Mutating an antibody Fv against a carrier domain-containing protein

The binder covered a patch of the target, a carrier domain-containing protein, made up of an acidic helix near the N-terminus, the end of a central helix, the loop following it and part of a helix near the C-terminus. The light chain lay mostly over the first two of these helices, while the heavy chain ran along the loop.

Target sequence: MSTIRELLTELTGTSEYAEKLSDDTDLAASGIDSGDLVRLILLVERHTGVEITAQDMEKLSTIADYERFLADRAGSAPQPGSA

Starting Fv: VH: QVQLVQSGAEVKKPGASVKVSCKASGYTFTHFWLHWVRQAPGQGLEWMGNIGINSGRTNYAEKFKNRVTMTRDTSISTAYMELSRLRSDDTAVYYCARLEPLSEAAYWGQGTLVTVSS VL: DIVMTQSPLSLPVTPGEPASISCRSSQNLVLSSGINLLEWYLQKPGQSPQLLIYKASNRASGVPDRFSGSGSGTDFTLKISRVEAEDVGVYYCFQSLELPDTFGQGTKVEIK

Folding the sequences together gives this model.
Amino acid sequence: MSTIRELLTELTGTSEYAEKLSDDTDLAASGIDSGDLVRLILLVERHTGVEITAQDMEKLSTIADYERFLADRAGSAPQPGSA
Amino acid sequence: QVQLVQSGAEVKKPGASVKVSCKASGYTFTHFWLHWVRQAPGQGLEWMGNIGINSGRTNYAEKFKNRVTMTRDTSISTAYMELSRLRSDDTAVYYCARLEPLSEAAYWGQGTLVTVSS
Amino acid sequence: DIVMTQSPLSLPVTPGEPASISCRSSQNLVLSSGINLLEWYLQKPGQSPQLLIYKASNRASGVPDRFSGSGSGTDFTLKISRVEAEDVGVYYCFQSLELPDTFGQGTKVEIK
């Protein structure tokens, strides 16, 4: 189970919701309201140590978006494009 | 490689303030939270608080919230912890750390000894 | 605040023998997913803390196989299968489930 699916499980109290979602499903359209999305952001920050800005949130719609975002931050040393 | 390099040791009198710096390198400073932890001589580790580097949002342990201020200067990739109204029991080594609870990534500064004596 | 209680606080060991350190939390550290937000750190004399174990049982890179973490919920154990001289120092358990983050008191492991 990916980090985001684990945190969705924590947010909802059940793995069934997180396991049913495809990586590309828009979370806002899947039954998660804006309050739940904010709580997800806080859980991600809390447990990964990564800070998520308002601009980042605009680009975080799907599980795949979150996974790419966290993977990008894990390789965030000034290496991407060597620039 | 991620590095956190802290300012040098300080000697202070009771009632004064101290500001410890932590310069980050080897990663994008604004992407992560940074923590402050202290250790009195012969004692255990004590979490003081953290700061979201981009936003400046802070969480402080209750014990310190009225005396601690955590800030940063993103232009020089440096975080700061200031402790005011110092007492002799504030004598400790102060650490900054970047921590990721769900992964193996944990990076600690070398520590800054602050001695508070009359 | 989540209180982390370590036992023993002092652990003299003979090289080559096993060591075991207990950590108990005042609240359940397990997420609904089954993940335990519990870490173990070693602070060798004169050094900054270094991560040994994360998520209760995962060894960090470079940590020898003689270190293992186990437990779930409120009871956690760090084991060293054969203590070596380089293992001396103070071991801390650490929770990051709820603010404020908290450490156990530390267990000093030393050669007797």
């Amino acid at each position: 189970m990916s980090t985001i699916r684990e945190l969705l499980t924590e947010l909802t109290g059940t793995s069934e919701y997180a396991e049913k979602l495809s990586d590309d499903t828009d979370l806002a359209a899947s039954g998660i309201d804006s309050g739940d999305l904010v709580r997800l952001i806080l859980l991600v920050e809390r447990h990964t140590g990564v800070e998520i800005t308002a601009q980042d949130m605009e680009k975080l719609s799907t599980i795949a978006d979150y996974e790419r975002f966290l993977a990008d931050r894990a390789g965030s040393a000034p290496q991407p494009g060597s620039a | 490689q991620v590095q956190l390099v802290q300012s040098g040791a300080e000697v202070k009198k009771p009632g004064a303030s101290v500001k410890v710096s932590c310069k980050a390198s080897g990663y994008t400073f604004t992407h992560f939270w940074l923590h402050w932890v202290r250790q009195a001589p012969g004692q255990g580790l004590e979490w003081m608080g953290n700061i979201g580097i981009n936003s400046g949002r802070t969480n402080y342990a209750e014990k310190f919230k009225n005396r601690v201020t955590m800030t940063r200067d993103t232009s020089i990739s440096t975080a700061y912890m200031e402790l005011s109204r110092l007492r002799s029991d504030d004598t400790a080594v102060y650490y900054c750390a970047r921590l990721e609870p769900l992964s193996e990534a944990a990076y600690w500064g070398q520590g800054t000894l602050v001695t508070v004596s009359s | 605040d989540i209180v982390m209680t370590q036992s023993p606080l002092s652990l003299p060991v003979t090289p080559g023998e096993p060591a075991s350190i207990s950590c108990r939390s005042s609240q359940n550290l397990v997420l609904s997913s089954g993940i335990n937000l519990l870490e173990w750190y070693l602070q060798k004399p004169g050094q900054s803390p270094q991560l040994l174990i994360y998520k209760a049982s995962n060894r960090a890179s470079g940590v020898p196989d003689r270190f293992s973490g186990s437990g779930s919920g409120t009871d956690f154990t760090l084991k060293i299968s054969r203590v070596e001289a380089e293992d001396v120092g103070v071991y801390y358990c650490f929770q990051s489930l709820e603010l404020p983050d908290t450490f156990g008191q530390g267990t000093k492991v030393e050669i007797k």

Numbering is sequential along each chain and follows no antibody scheme. Binder residues are marked heavy or light, and unmarked residues belong to the target. All structures and effects came from computation, and none was measured in an experiment.

At the start, heavy CDR2 surrounded loop residue E51, and heavy W33 lay against E45 and E51. Heavy CDR3 met H47 and T48, light CDR3 gathered around R46, and light CDR1 covered E6, T9 and E10. Each variant was built on the best design so far, called the parent.

Variant 1 was heavy T28R + heavy R57V + heavy L102I. Heavy T28 had no stable contact, heavy R57 formed salt bridges with E45 and E51, and heavy L102 rested on H47 with a hydrogen bond between their backbones. For this variant, predicted binding deteriorated sharply. Heavy I102 kept the H47 contacts and reached T3, and heavy R28 grazed S76 and P78. Heavy V57 held nothing, and light S32 lost a hydrogen bond to E10. Removing the positive charge beside the target's glutamates was probably the main cost.

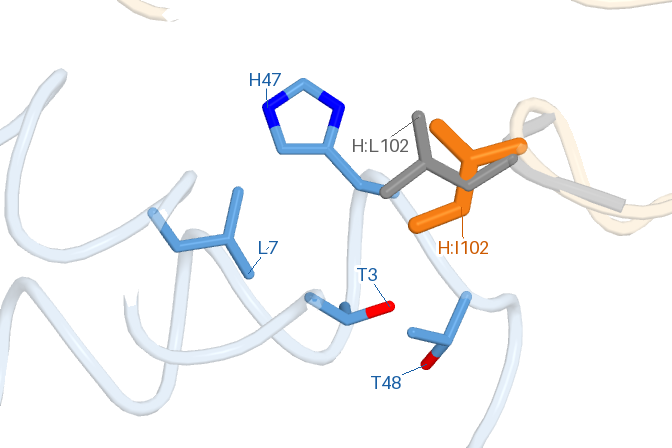
Heavy L102I beside T3, L7, H47 and T48, with the old side chain gray, the new one orange and target residues blue. Here and below, any dashes link polar atoms that lie close in one sampled model; the discussion ignores those that don't recur across predictions.

Variant 2 was heavy N54K + light S33N. Heavy N54 made a backbone hydrogen bond to E51 and touched T53, while light S33 sat against E6 and T9. The pair weakened modelled binding. Heavy K54 kept the same contacts, but neither light N33 nor its neighbor light S32 packed against T9, suggesting a poorer fit along the N-terminal helix.

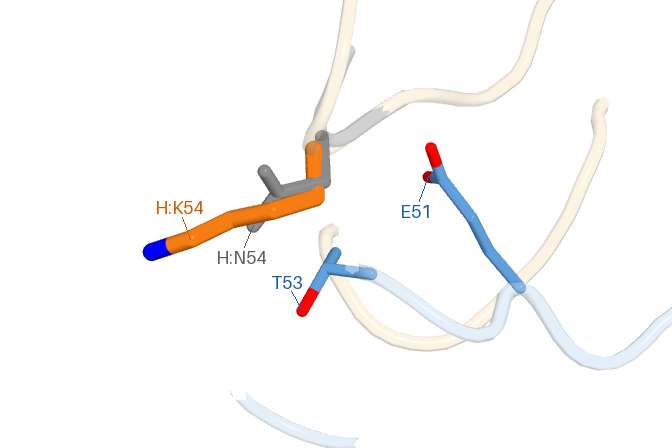
Heavy N54K with target E51 and T53.

Variant 3 was light L31F + light S32I + light L37I. Light L31 touched E10, light S32 touched T9 and hydrogen-bonded to E10, and light L37 lay against H47. With these installed, the Fv was predicted to be a superior binder, and it became the parent. Light F31 spanned L7, E10 and H47. Light I32 gave up the serine's side-chain bond but kept the backbone bond to E10 and covered T9 and G13. Light I37 stayed on H47, while light S33 came off E6. Broader nonpolar packing across both helices probably outweighed the losses, though no mutation was tested alone.

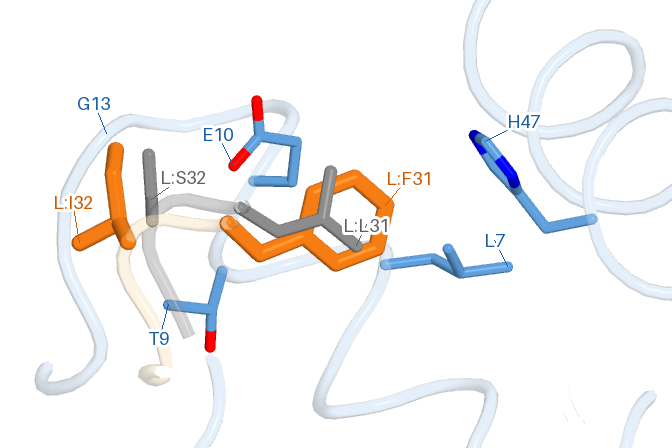
Light S32I and light L31F with target L7, T9, E10, G13 and H47.

Variant 4, heavy R57N + light I35Q, replaced the arginine paired with E45 and E51 and an isoleucine resting on E6. Compared with the parent, it showed a loss of computed affinity. Light Q35 still met E6 and light I32 gained packing against E10, but heavy N57 had no lasting contact. The missing salt bridges again offered the simplest explanation.

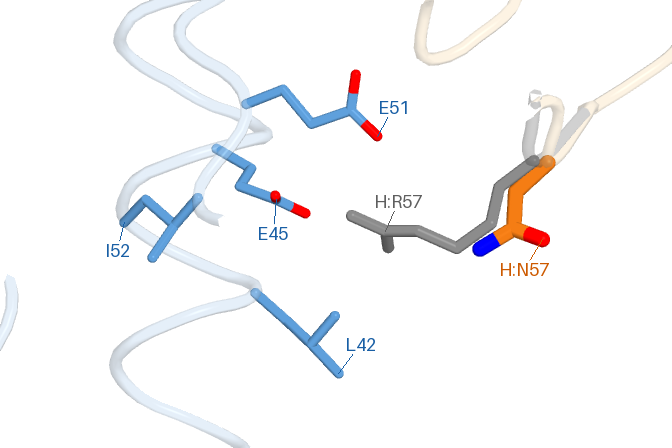
Heavy R57N with target L42, E45, E51 and I52.

Variant 5 was heavy G52E + light F31L + light L97Q. Heavy G52 brushed E51, light F31 packed against L7, E10 and H47, and light L97 only just reached R46 and H47. Introduced together, the mutations severely compromised predicted affinity. No reliable pose emerged, so new contacts could not be read. A glutamate crowded beside E51 and the loss of the aromatic ring were both plausible causes.

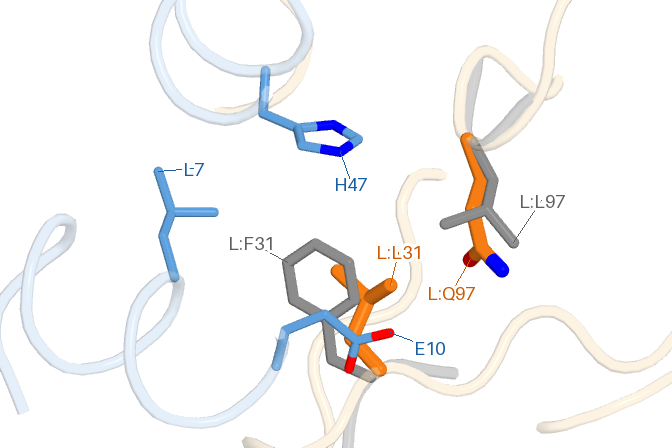
Light F31L and light L97Q laid onto the parent's pose, with target L7, E10 and H47.

Variant 6 was heavy Y27D + light S96K + light L97F. Heavy Y27 grazed P78, light S96 hydrogen-bonded to R46 through its backbone, and light L97 lay at the edge of R46 and H47. For this variant, binding was expected to deteriorate greatly. Light K96 kept the backbone bond but put a positive charge near R46. Light F97 made only glancing contacts, heavy D27 made no stable ones, and heavy R57 lost its salt bridge to E51. Repulsion and the lost bridge probably both contributed.

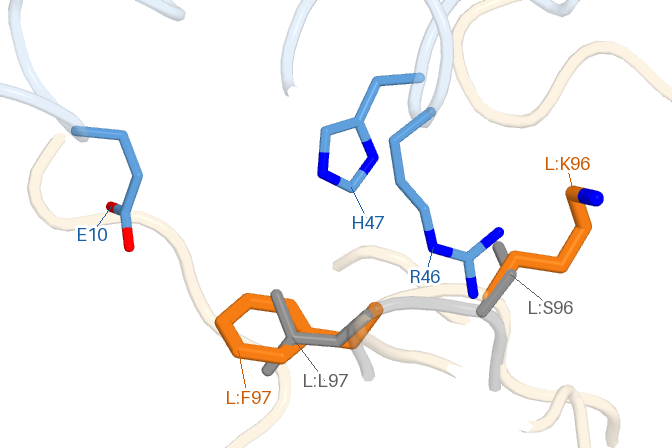
Light S96K and light L97F with target E10, R46 and H47.

Variant 7 was heavy E100S + light L97Y. Heavy E100 leaned on T48, and light L97 skimmed R46 and H47. The pair strengthened predicted binding and was carried forward. Heavy S100 hydrogen-bonded to the T48 backbone, light Y97 hydrogen-bonded to E10, and light S33 returned to E6. Both new hydroxyls appeared to find acceptors, which phenylalanine at light 97 had no means of doing. Shedding a negative charge near an acidic surface may also have helped.

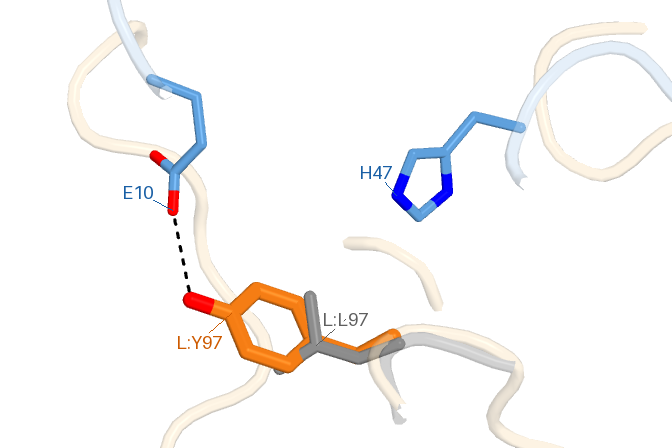
Light L97Y with target E10 and H47.

Variant 8 was heavy F32L + light S33D. Heavy F32 packed against V50 and R73, and light S33 against E6. With these installed, the Fv was modelled as a far inferior binder. Its placement on the target was uncertain. Leucine may have filled the ring's space poorly, and the aspartate may have been repelled by E6.

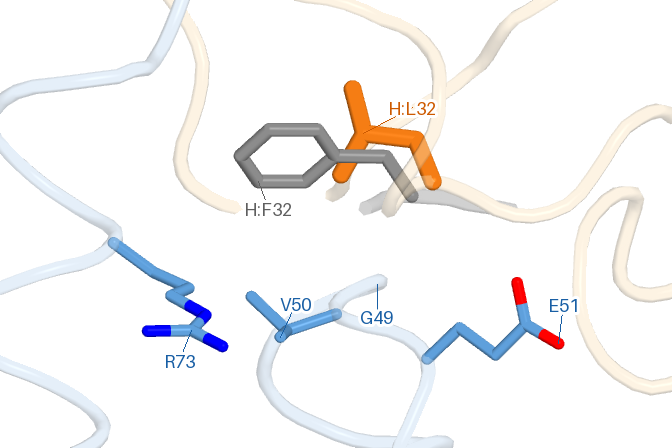
Heavy F32L with target G49, V50, E51 and R73.

Variant 9, heavy F32Y + heavy S55N, changed the same ring on V50 and R73 and a serine that hydrogen-bonded to E51 through both backbone and side chain. Relative to the parent, it showed a large loss of predicted affinity. Both new residues kept the old contacts, and heavy Y32 added a hydrogen bond to the R73 backbone. However, heavy R57 lost its salt bridge to E51, so the slightly larger side chains may have disturbed the arrangement around that glutamate.

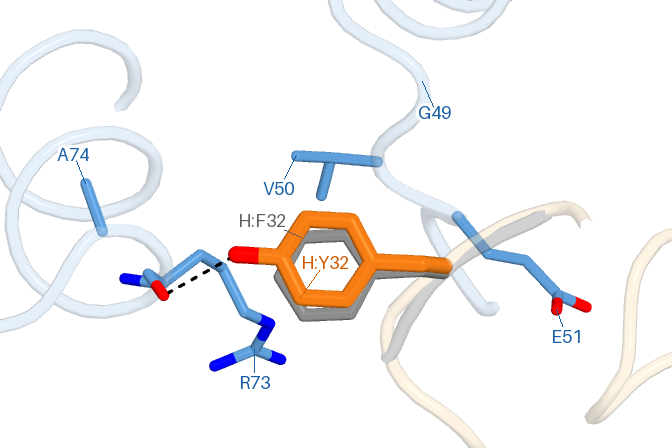
Heavy F32Y with target G49, V50, E51, R73 and A74.

Variant 10 was heavy R57K + heavy L102P. Heavy R57 bridged E45 and E51, and heavy L102 held H47 by packing and a backbone hydrogen bond. Introduced into the parent, the pair compromised computed affinity. Heavy K57 found no steady partner, suggesting that charge was insufficient without arginine's reach and forked tip. Heavy P102, lacking an amide hydrogen, lost the backbone bond and merely brushed H47 and T48. Heavy P101 also left H47, and light E98 lost its backbone bond to R46.

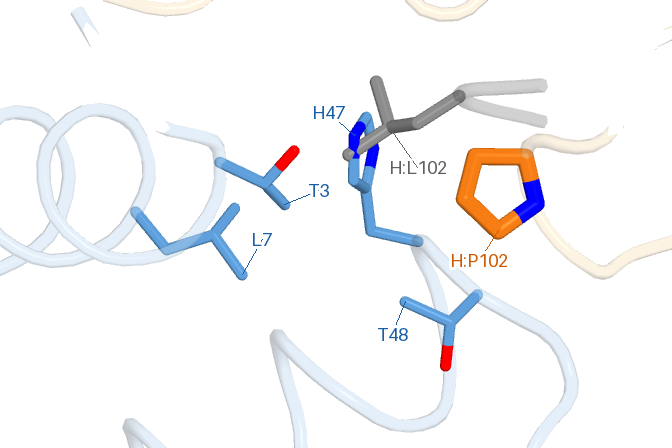
Heavy L102P with target T3, L7, H47 and T48.

Variant 11 was heavy F32E + light Y97W + light L99D. Heavy F32 lay on V50 and R73, light Y97 hydrogen-bonded to E10, and light L99 packed against R46. For this variant, modelled binding deteriorated steeply, and no dependable complex was obtained. Turning hydrophobic contacts into acids while removing the tyrosine hydroxyl could have undermined several parts of the interface at once.

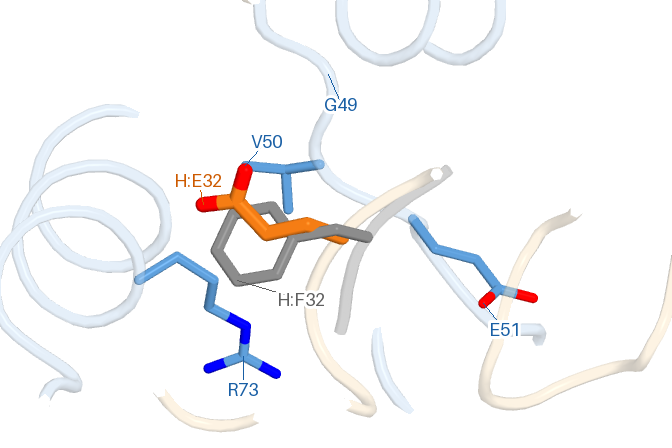
Heavy F32E with target G49, V50, E51 and R73.

Variant 12 was heavy G26L + heavy Y27M + heavy H31Y. The first two positions had no stable contact in the parent, while heavy H31 touched R73 and shared a backbone hydrogen bond with E51. The mutations greatly weakened predicted binding. Heavy Y31 kept those contacts, heavy M27 grazed P78, and heavy L26 gained packing against P78 and a backbone bond with Q79. The contacts did not explain the loss.

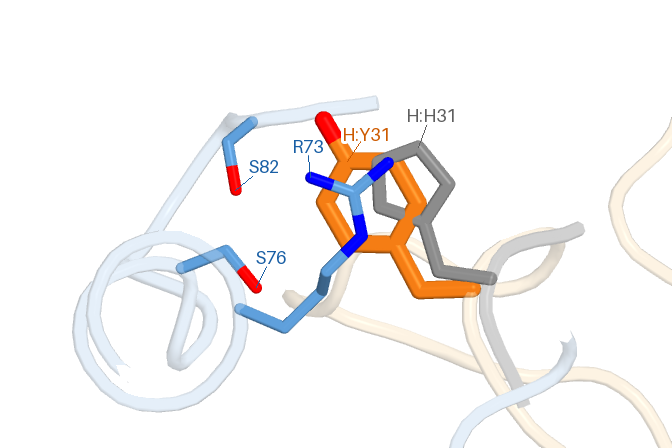
Heavy H31Y with target R73, S76 and S82.

Variant 13 was heavy S55R + heavy P101Y + light F31H. Heavy S55 hydrogen-bonded to E51, heavy P101 touched H47, and light F31 covered L7, E10 and H47. With these installed, the Fv was expected to be a much poorer binder, and it could not be placed with confidence. Bulky replacements for compact residues may have caused crowding, and histidine offered a more polar ring than phenylalanine.

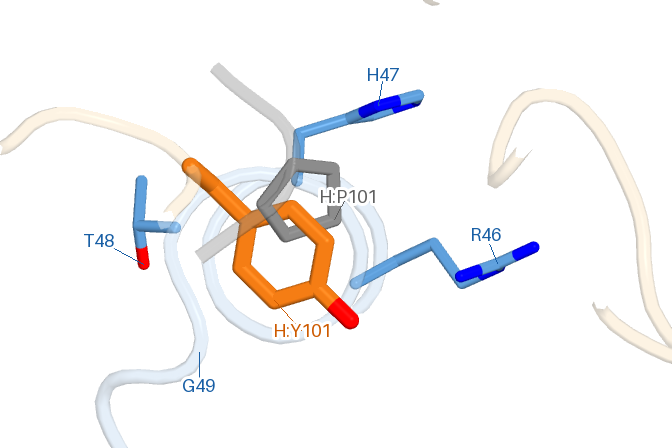
Heavy P101Y with target R46, H47, T48 and G49.

Variant 14 was heavy N54S + heavy P101D + light V30Q. Heavy N54 contacted E51 and T53, heavy P101 rested on H47, and light V30 had no regular partner. Compared with the parent, this variant showed a gain in predicted affinity and replaced it. Heavy D101 still packed against H47 and added backbone and side-chain hydrogen bonds to it, while heavy S100 gained a bond to the H47 backbone. Heavy S54 kept the backbone bond to E51 but left T53, light S33 stopped packing against E6, and light Q30 remained unengaged. The richer network around H47 was the likeliest reason, although the mutations were not separated.

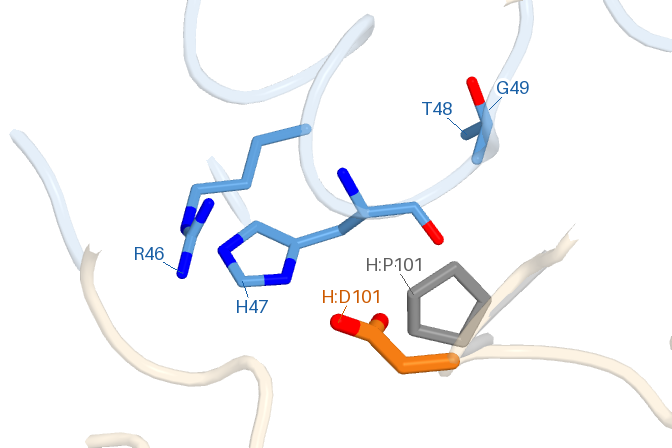
Heavy P101D with target R46, H47, T48 and G49.

Variant 15 was heavy T28R + heavy F32I + heavy G52Q. Heavy T28 brushed S76, heavy F32 packed against V50, and heavy G52 just reached E51. Introduced together, the mutations left computed affinity badly compromised, with no trustworthy pose. As in earlier variants, losing the phenylalanine or adding a side chain beside E51 may have spoiled the fit against the target's loop.

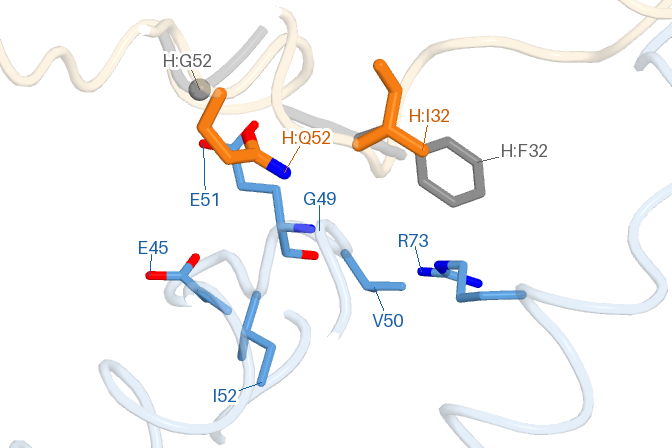
Heavy F32I and heavy G52Q laid onto the parent's pose, with target E45, G49, V50, E51, I52 and R73.

The best design overall was variant 14, which also carried the mutations of variants 3 and 7. Its interface was modelled with confidence, and it was predicted to bind far better than the starting Fv.

Final Fv: VH: QVQLVQSGAEVKKPGASVKVSCKASGYTFTHFWLHWVRQAPGQGLEWMGNIGISSGRTNYAEKFKNRVTMTRDTSISTAYMELSRLRSDDTAVYYCARLSDLSEAAYWGQGTLVTVSS VL: DIVMTQSPLSLPVTPGEPASISCRSSQNLQFISGINILEWYLQKPGQSPQLLIYKASNRASGVPDRFSGSGSGTDFTLKISRVEAEDVGVYYCFQSYELPDTFGQGTKVEIK

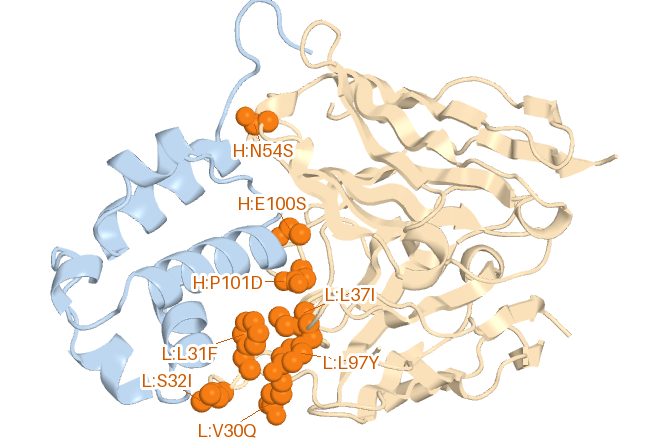
The whole final complex, with the target pale blue, the binder pale orange and side chains that differ from the start as orange spheres.

Along the target's loop, the predictions favored arginine at heavy 57 to pair with E45 and E51, small residues at heavy 52, 54 and 55, and phenylalanine at heavy 32 against V50. Around H47 they favored short hydrogen-bonding side chains at heavy 100 and 101 and an available backbone amide at heavy 102. On the N-terminal helix they favored hydrophobic packing from light F31 and light I32, with light Y97 bonding to E10. Heavy W33 on the loop and the salt bridge from light D101 to R46 also carried the interface, but were never varied.

The predictions disfavored variants that replaced heavy R57 or heavy F32, even conservatively, or added bulk beside E51. The same went for those with proline at heavy 102, a positive charge next to R46 or an acid next to E6. Because mutations always came in groups, each preference remained an inference, best supported where several variants agreed.